Client: The target is a bactofilin family protein from Flavobacteriaceae: MEPTSALNNLITKNTKIKGDISSESDIRIDGEVEGSILTTAKIVIGKSGKVTGKIQCENADFEGTFNGELKVNQVLSLKSSAVIEGDVVVGKLAVEPGASFNASCTMGGAAVKSLKDDQKGRSEKSA

My starting design is a 64-residue minibinder: MSEEERMIEEEFEKMYREFEENGSGTLNFDAEKWKSLSPEGQELYERSKERFLKLMEKVAEANN

Computed backbone of the complex, before any changes:
């Protein structure tokens, strides 16, 4: 564990959480989480990581497994080892060859709007 | 492989029509299916996927 990474959250592969996580910082998950994860920053699910439940974040990189409801305001990127099932709302979706993705997917629109409501609701013309 | 190509094109066209009509749809990218394709089929599949995802982005931008 690098002590200089004060702004990062790491759930190690030997950790299992049942419950809710809320943060304003990036979160890397190499262990197991059953519940909800909310951050205004980035989530990374490593190859050994497994999440079941709900995730809401700004950007996400997945190498591991997710099952449930996923809301990513900007970009969801799936690496070759990723396995995603459930319901997904994203701004953009990138899927590497070999990744498994079997989900209802919504891109943009009202659901993503709830994370970016300030920008869309104020002014699209000045932005 | 015109038969394989037709199957790939029909699959992505179906996903695109659902997305265009509803603003959402079921996406299925399956590792086992991809592995079963010929090398030429795999290349077409990946190009079709990239084109489809780019079209989804454009539709989302237009609705923003």
């Amino acid at each position: 564990m690098e002590p200089t990474s004060a702004l990062n959250n790491l759930i190690t592969k030997n950790t299992k959480i049942k419950g809710d996580i809320s943060s304003e910082s990036d979160i890397r998950i190499d262990g197991e989480v059953e519940g909800s994860i909310l951050t205004t920053a980035k989530i990374v699910i490593g190859k050994s990581g497994k999440v079941t439940g709900k995730i809401q974040c700004e950007n996400a990189d997945f190498e591991g497994t997710f099952n449930g409801e996923l809301k990513v305001n900007q970009v969801l990127s799936l690496k070759s080892s990723a396995v995603i099932e459930g319901d997904v709302v994203v701004g953009k979706l990138a899927v590497e060859p070999g990744a498994s993705f079997n989900a209802s997917c919504t891109m943009g629109g009202a659901a993503v709007k709830s994370l970016k409501d300030d920008q869309k609701g104020r002014s699209e013309k000045s932005a | 492989m015109s038969e394989e190509e037709r199957m790939i094109e029909e699959e992505f066209e179906k996903m695109y029509r659902e997305f265009e009509e509803n603003g959402s749809g079921t996406l299925n990218f399956d590792a086992e299916k991809w592995k079963s394709l010929s090398p030429e089929g795999q290349e077409l599949y990946e190009r079709s996927k990239e084109r489809f995802l780019k079209l989804m982005e454009k539709v989302a931008e237009a609705n923003n």

How does it sit on the target?

Consultant: All structures and binding effects here are computed predictions, not measurements. The binder lays a strand alongside the target, with backbone hydrogen bonds from its G25, L27 and F29 to target C105, A103 and F101. Its second helix rests W34 on target P97, and its third runs across target P97, V95, L93, K92 and M107. Each round compares one swap with the template, meaning the best design so far.

Client: Would you expect F29V to destabilise the binder–target complex?

Consultant: Yes, the complex is likely destabilised. In the binder's strand, F29 both pairs with the backbone of target F101 and presses its ring against V95 and F101. With valine, no reliable pose emerges, so the new contacts are unknown. Valine may be too short to fill that hydrophobic space. F29 stays.

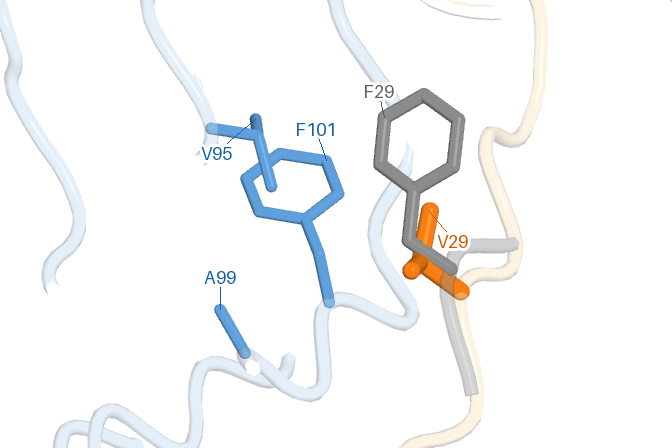
F29V beside target V95, A99 and F101, with the old side chain gray, the new one orange and target residues blue. Each close-up shows one of several predicted models, with close polar atoms joined by dashes; the description keeps to bonds found in a majority of the models.

Client: If A31G were made, would binding suffer?

Consultant: No, binding is predicted to improve. A31, in the binder's second helix, only grazes target G98, A99 and S100, whereas glycine makes a backbone hydrogen bond to S100. Losing the methyl group probably lets the main chain move closer or turn to a better angle. A31G enters the template.

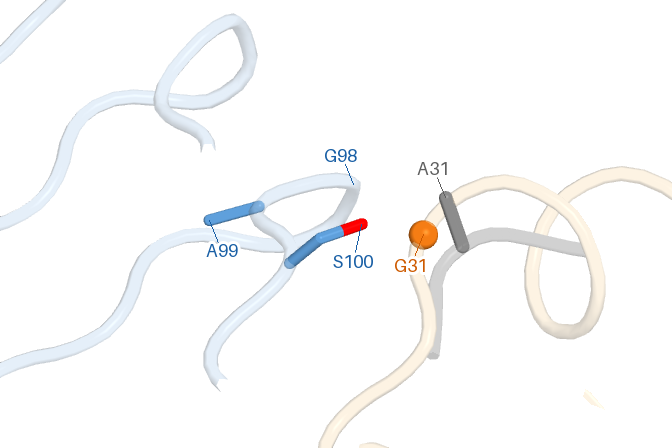
A31G with target G98, A99 and S100.

Client: Before I put G31N on the order sheet, does it hurt binding?

Consultant: Yes, predicted binding suffers badly. Asparagine leans on target G98, but the backbone hydrogen bond to S100 disappears. Since glycine beats both alanine and asparagine, this spot seems to have little room for a side chain. The template keeps G31.

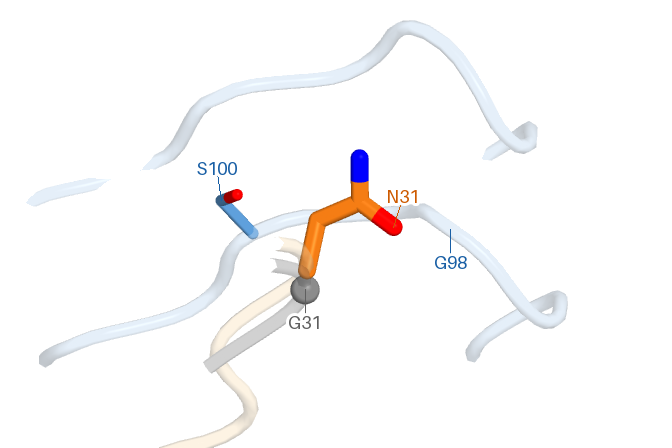
G31N near target G98 and S100, with the old binder laid onto the new pose.

Client: M56F: good idea or bad idea for binding?

Consultant: Bad idea; predicted binding drops. M56, on the binder's third helix, lies against target M107. Phenylalanine keeps that contact and reaches C105, and binder E57 gains a salt bridge to target K92. Those gains don't explain the decline. Perhaps a rigid ring fits less comfortably than flexible methionine, which we keep.

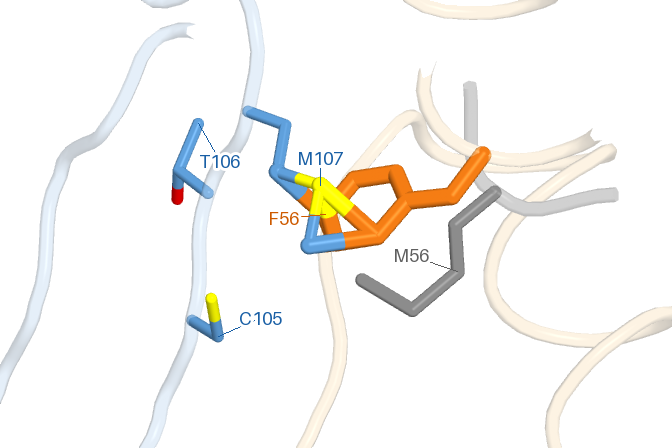
M56F with target C105, T106 and M107.

Client: Is D30Y likely to be harmful to binding?

Consultant: Yes, likely very harmful. D30, at the end of the binder's strand, hardly reaches target A99 and S100. Tyrosine spreads across target V95, E96, P97 and G98, but binder G31 loses its bond to S100 and binder K49 stops packing against V95. The ring appears to win its contacts by displacing more useful ones. D30 stays.

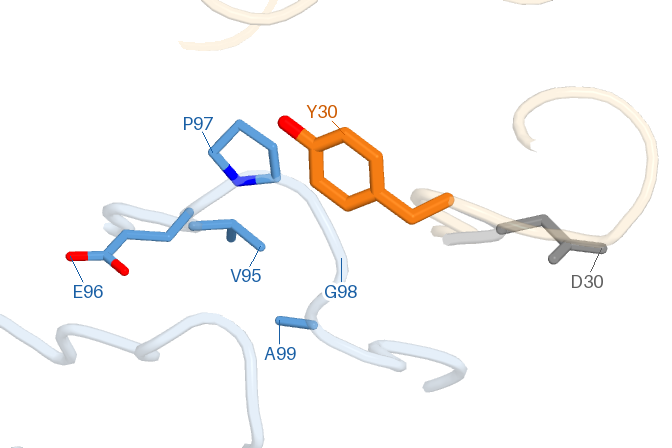
D30Y near target V95 through A99, with the old binder laid onto the new pose.

Client: Would you expect L53V to destabilise the complex?

Consultant: Yes, it is likely less stable. From the third helix, binder L53 covers the hydrophobic pair L93 and V95 on the target, while the shorter valine just brushes L93. Binder M56 picks up contact with L93, evidently without making up the difference. Leucine's reach seems to matter, and the template retains it.

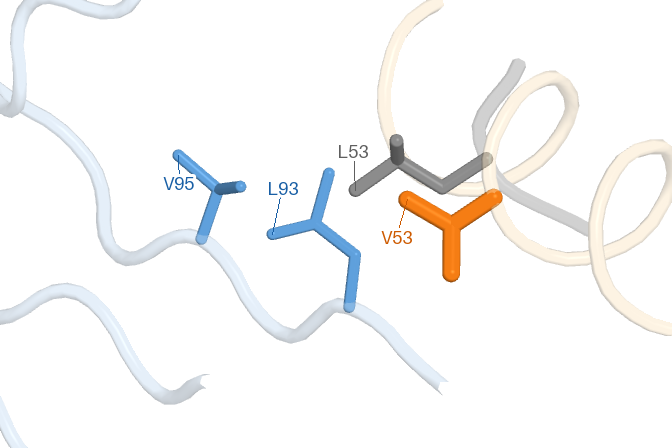
L53V facing target L93 and V95.

Client: If S24K were made, would binding suffer?

Consultant: No, it is expected to hold steady. S24, at the start of the binder's strand, rests against target T106, and lysine does the same. Its flexible chain can probably send the charged tip into solvent. With no clear gain, the template keeps serine.

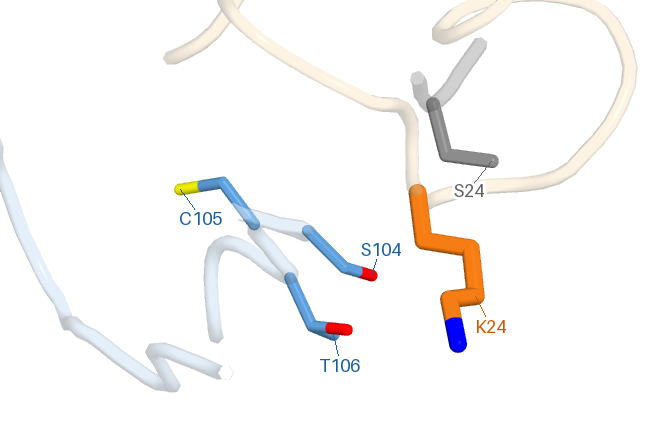
S24K alongside target S104, C105 and T106.

Client: And before I order S24Y, does that hurt binding?

Consultant: Yes, predicted binding falls sharply. In place of serine's contact with target T106, there is no trustworthy pose to inspect. Lysine is tolerated, so length alone is unlikely to be the trouble. A broad, stiff ring may interfere where the strands meet. S24 stays.

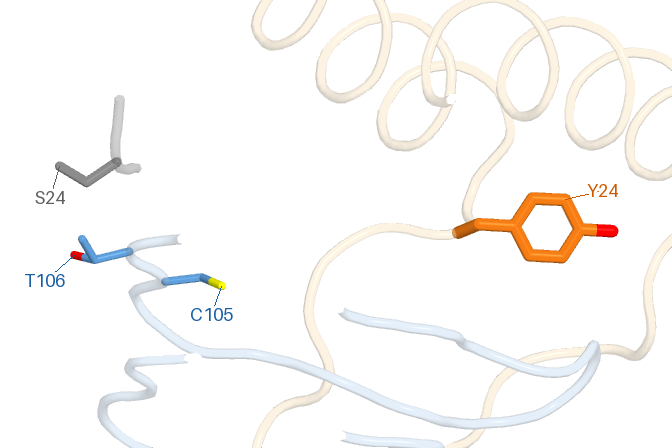
S24Y near target C105 and T106, with the variant laid onto the earlier design's pose.

Client: E46Y: good idea or bad idea?

Consultant: Bad idea; predicted affinity drops a long way. E46, on the binder's third helix, sits against target P97, and so does tyrosine. Aromatic rings often stack well on proline, yet this one gains no new partner. The contacts don't account for so large a loss. We keep E46.

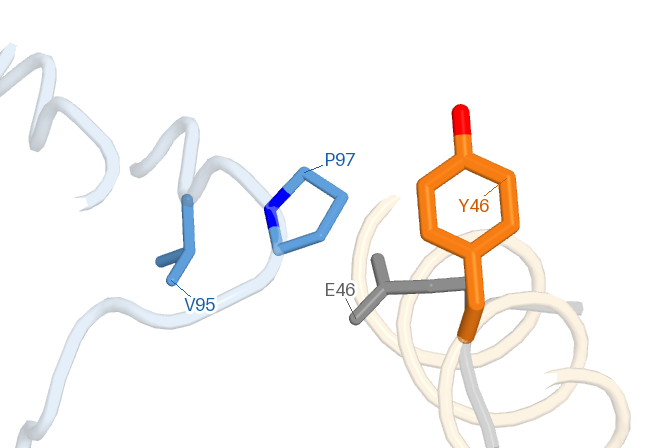
E46Y with target V95 and P97.

Client: Is G25D likely to be harmful?

Consultant: Yes, likely severely so. Binder G25 pairs backbone to backbone with target C105, and with aspartate the complex has no dependable pose. A plausible reading is that the swap pushes a charged group into a tight space, where it cannot be properly solvated. Aspartate also tends to suit strands poorly. G25 stays.

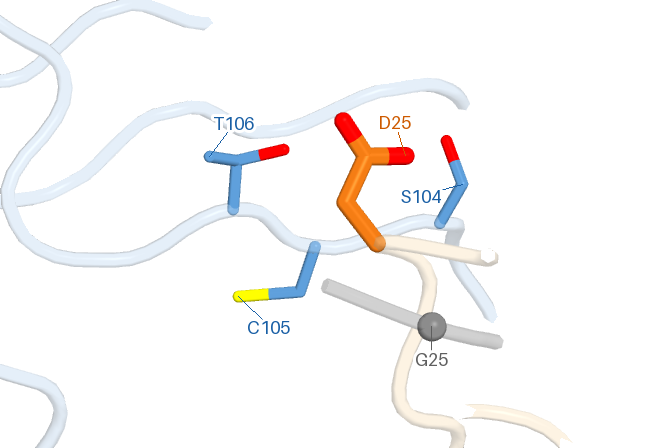
G25D near target S104, C105 and T106, with the variant laid onto the earlier design's pose.

Client: Would you expect N28S to destabilise the complex?

Consultant: No, stability likely stays about the same. N28, in the binder's strand, hydrogen bonds to target N102, while serine only skims F101 and N102. That bond seems to be worth little, perhaps because water can satisfy both partners just as well. The template keeps N28.

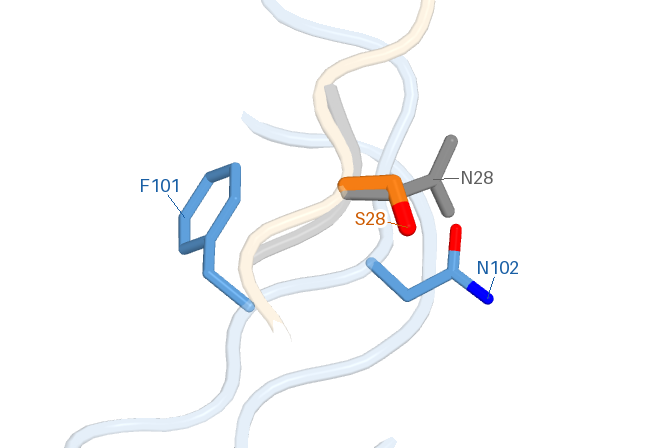
N28S beside target F101 and N102, with the old binder laid onto the new pose.

Client: If E57D were made, would binding suffer?

Consultant: No, in the prediction it improves. E57, on the binder's third helix, lies against target K92. Aspartate keeps that contact and adds a salt bridge, while binder M56 gains packing on target L93. The shorter acid may hold its charge in a better place for the lysine. Each of those contacts also turns up in an unsuccessful round, though, so neither guarantees a gain. E57D joins A31G in the template.

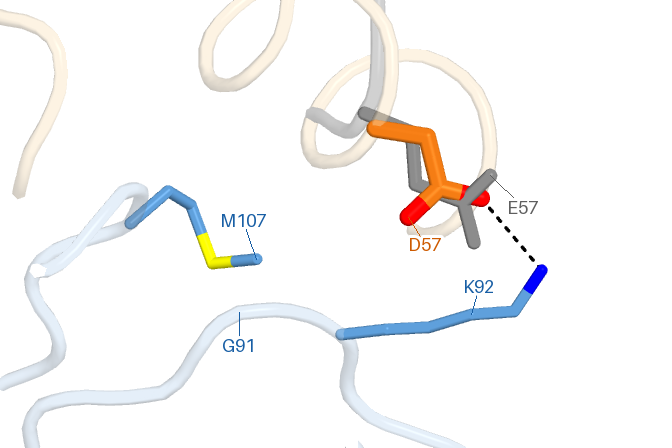
E57D with target G91, K92 and M107.

Client: Before F19I goes on the order sheet, does it hurt binding?

Consultant: Yes, it is predicted to hurt a great deal. F19 reaches from the binder's first helix to target M107. Isoleucine loses that contact and scarcely meets C105, although binder L53 picks up packing on target V95. Methionine sits well against aromatic rings, and a smaller, branched side chain probably leaves a gap. F19 stays.

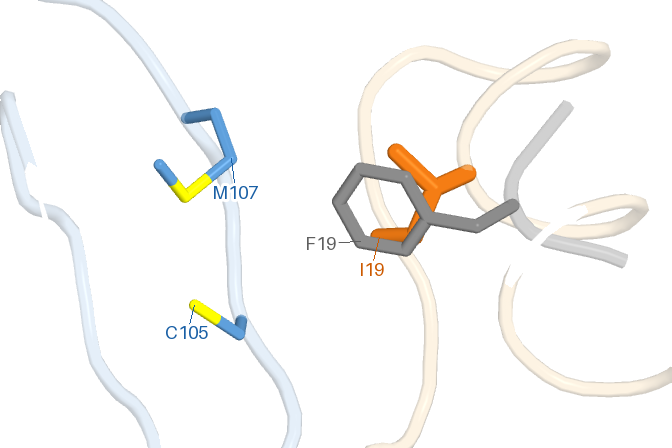
F19I near target C105 and M107.

Client: K49L: good idea or bad idea?

Consultant: Good idea; predicted affinity rises. K49, on the binder's third helix, packs against target V95 and hydrogen bonds to the backbone of V95 and E96. Leucine gives up those bonds but keeps the packing, and binder L53 now settles against V95 too. Covering that valine with hydrophobic side chains is probably worth more than bonds that require lysine to shed water. K49L goes into the template.

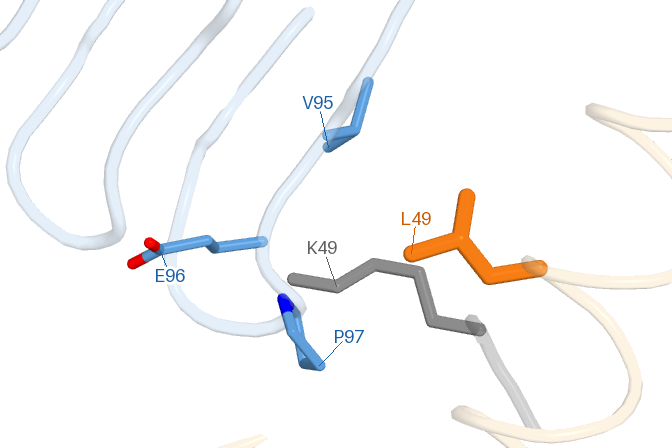
K49L with target V95, E96 and P97.

Client: Is M7R likely to be harmful?

Consultant: No, likely neutral. Position 7 is in the binder's first helix, and neither methionine nor arginine makes lasting contact with the target. That probably explains why such a big change in chemistry matters so little. The template keeps M7.

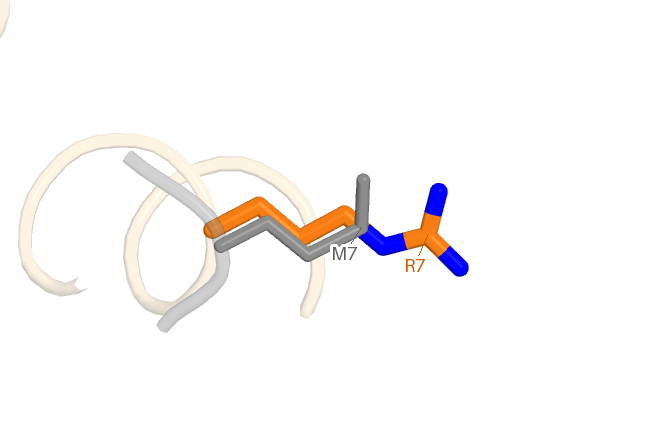
M7R, with no target residue close enough to be drawn.

Client: Would you expect F29L to destabilise the complex?

Consultant: No, stability likely stays much the same. Leucine keeps the backbone bond and packing with target F101, but loses V95. Elsewhere, binder L49 gains contact with target P97, while binder F19, L27 and M56 lose theirs with M107, C105 and L93, respectively. The contacts alone don't explain why this comes out even. Leucine may supply enough bulk where valine doesn't, though valine's round uses an earlier template. F29 stays.

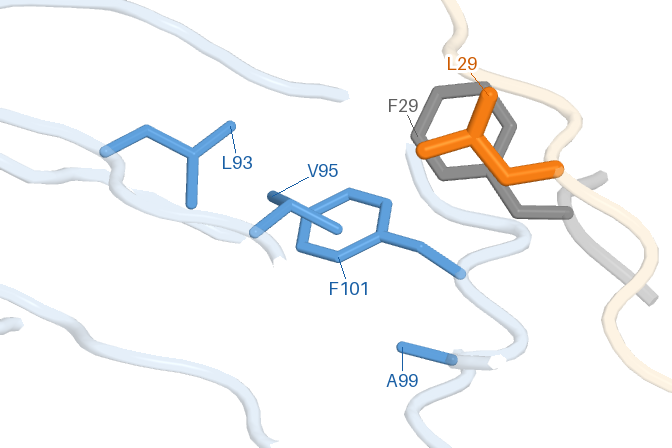
F29L among target L93, V95, A99 and F101.

Client: Which design comes out best overall?

Consultant: The one carrying A31G/K49L/E57D, which has a confidently modelled interface and is predicted to bind far better than the start: MSEEERMIEEEFEKMYREFEENGSGTLNFDGEKWKSLSPEGQELYERSLERFLKLMDKVAEANN

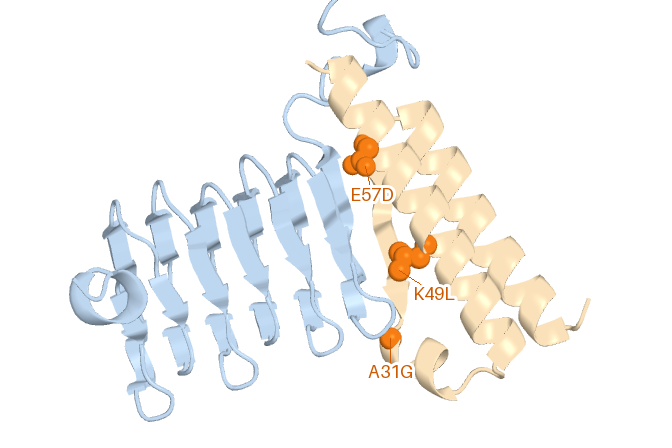
The whole final complex, with the target pale blue, the binder pale orange and the side chains that differ from the start as orange spheres.

Client: So what does this target want from a binder?

Consultant: The predictions favor a strand that pairs closely with target F101, A103 and C105, through binder positions 29, 27 and 25. They favor keeping glycine at 25 and placing another at 31, where the final design's backbone bonds to target A99 and S100.

Beside that strand, they favor hydrophobic side chains of the right reach: phenylalanine or leucine at binder 29 against target F101, leucines at 49 and 53 over V95 and L93, and F19 with M56 around M107. At binder 57, aspartate is preferred to glutamate opposite target K92. Binder positions 7, 24 and 28 show some latitude, accepting arginine, lysine and serine, respectively.

The swaps they disfavor are those that shrink binder 19, 29 or 53 to the branched residues tried, put aspartate at 25 or asparagine at 31, or add aromatic rings at 24, 30, 46 or 56. On this surface, a close fit appears to count for more than extra contacts.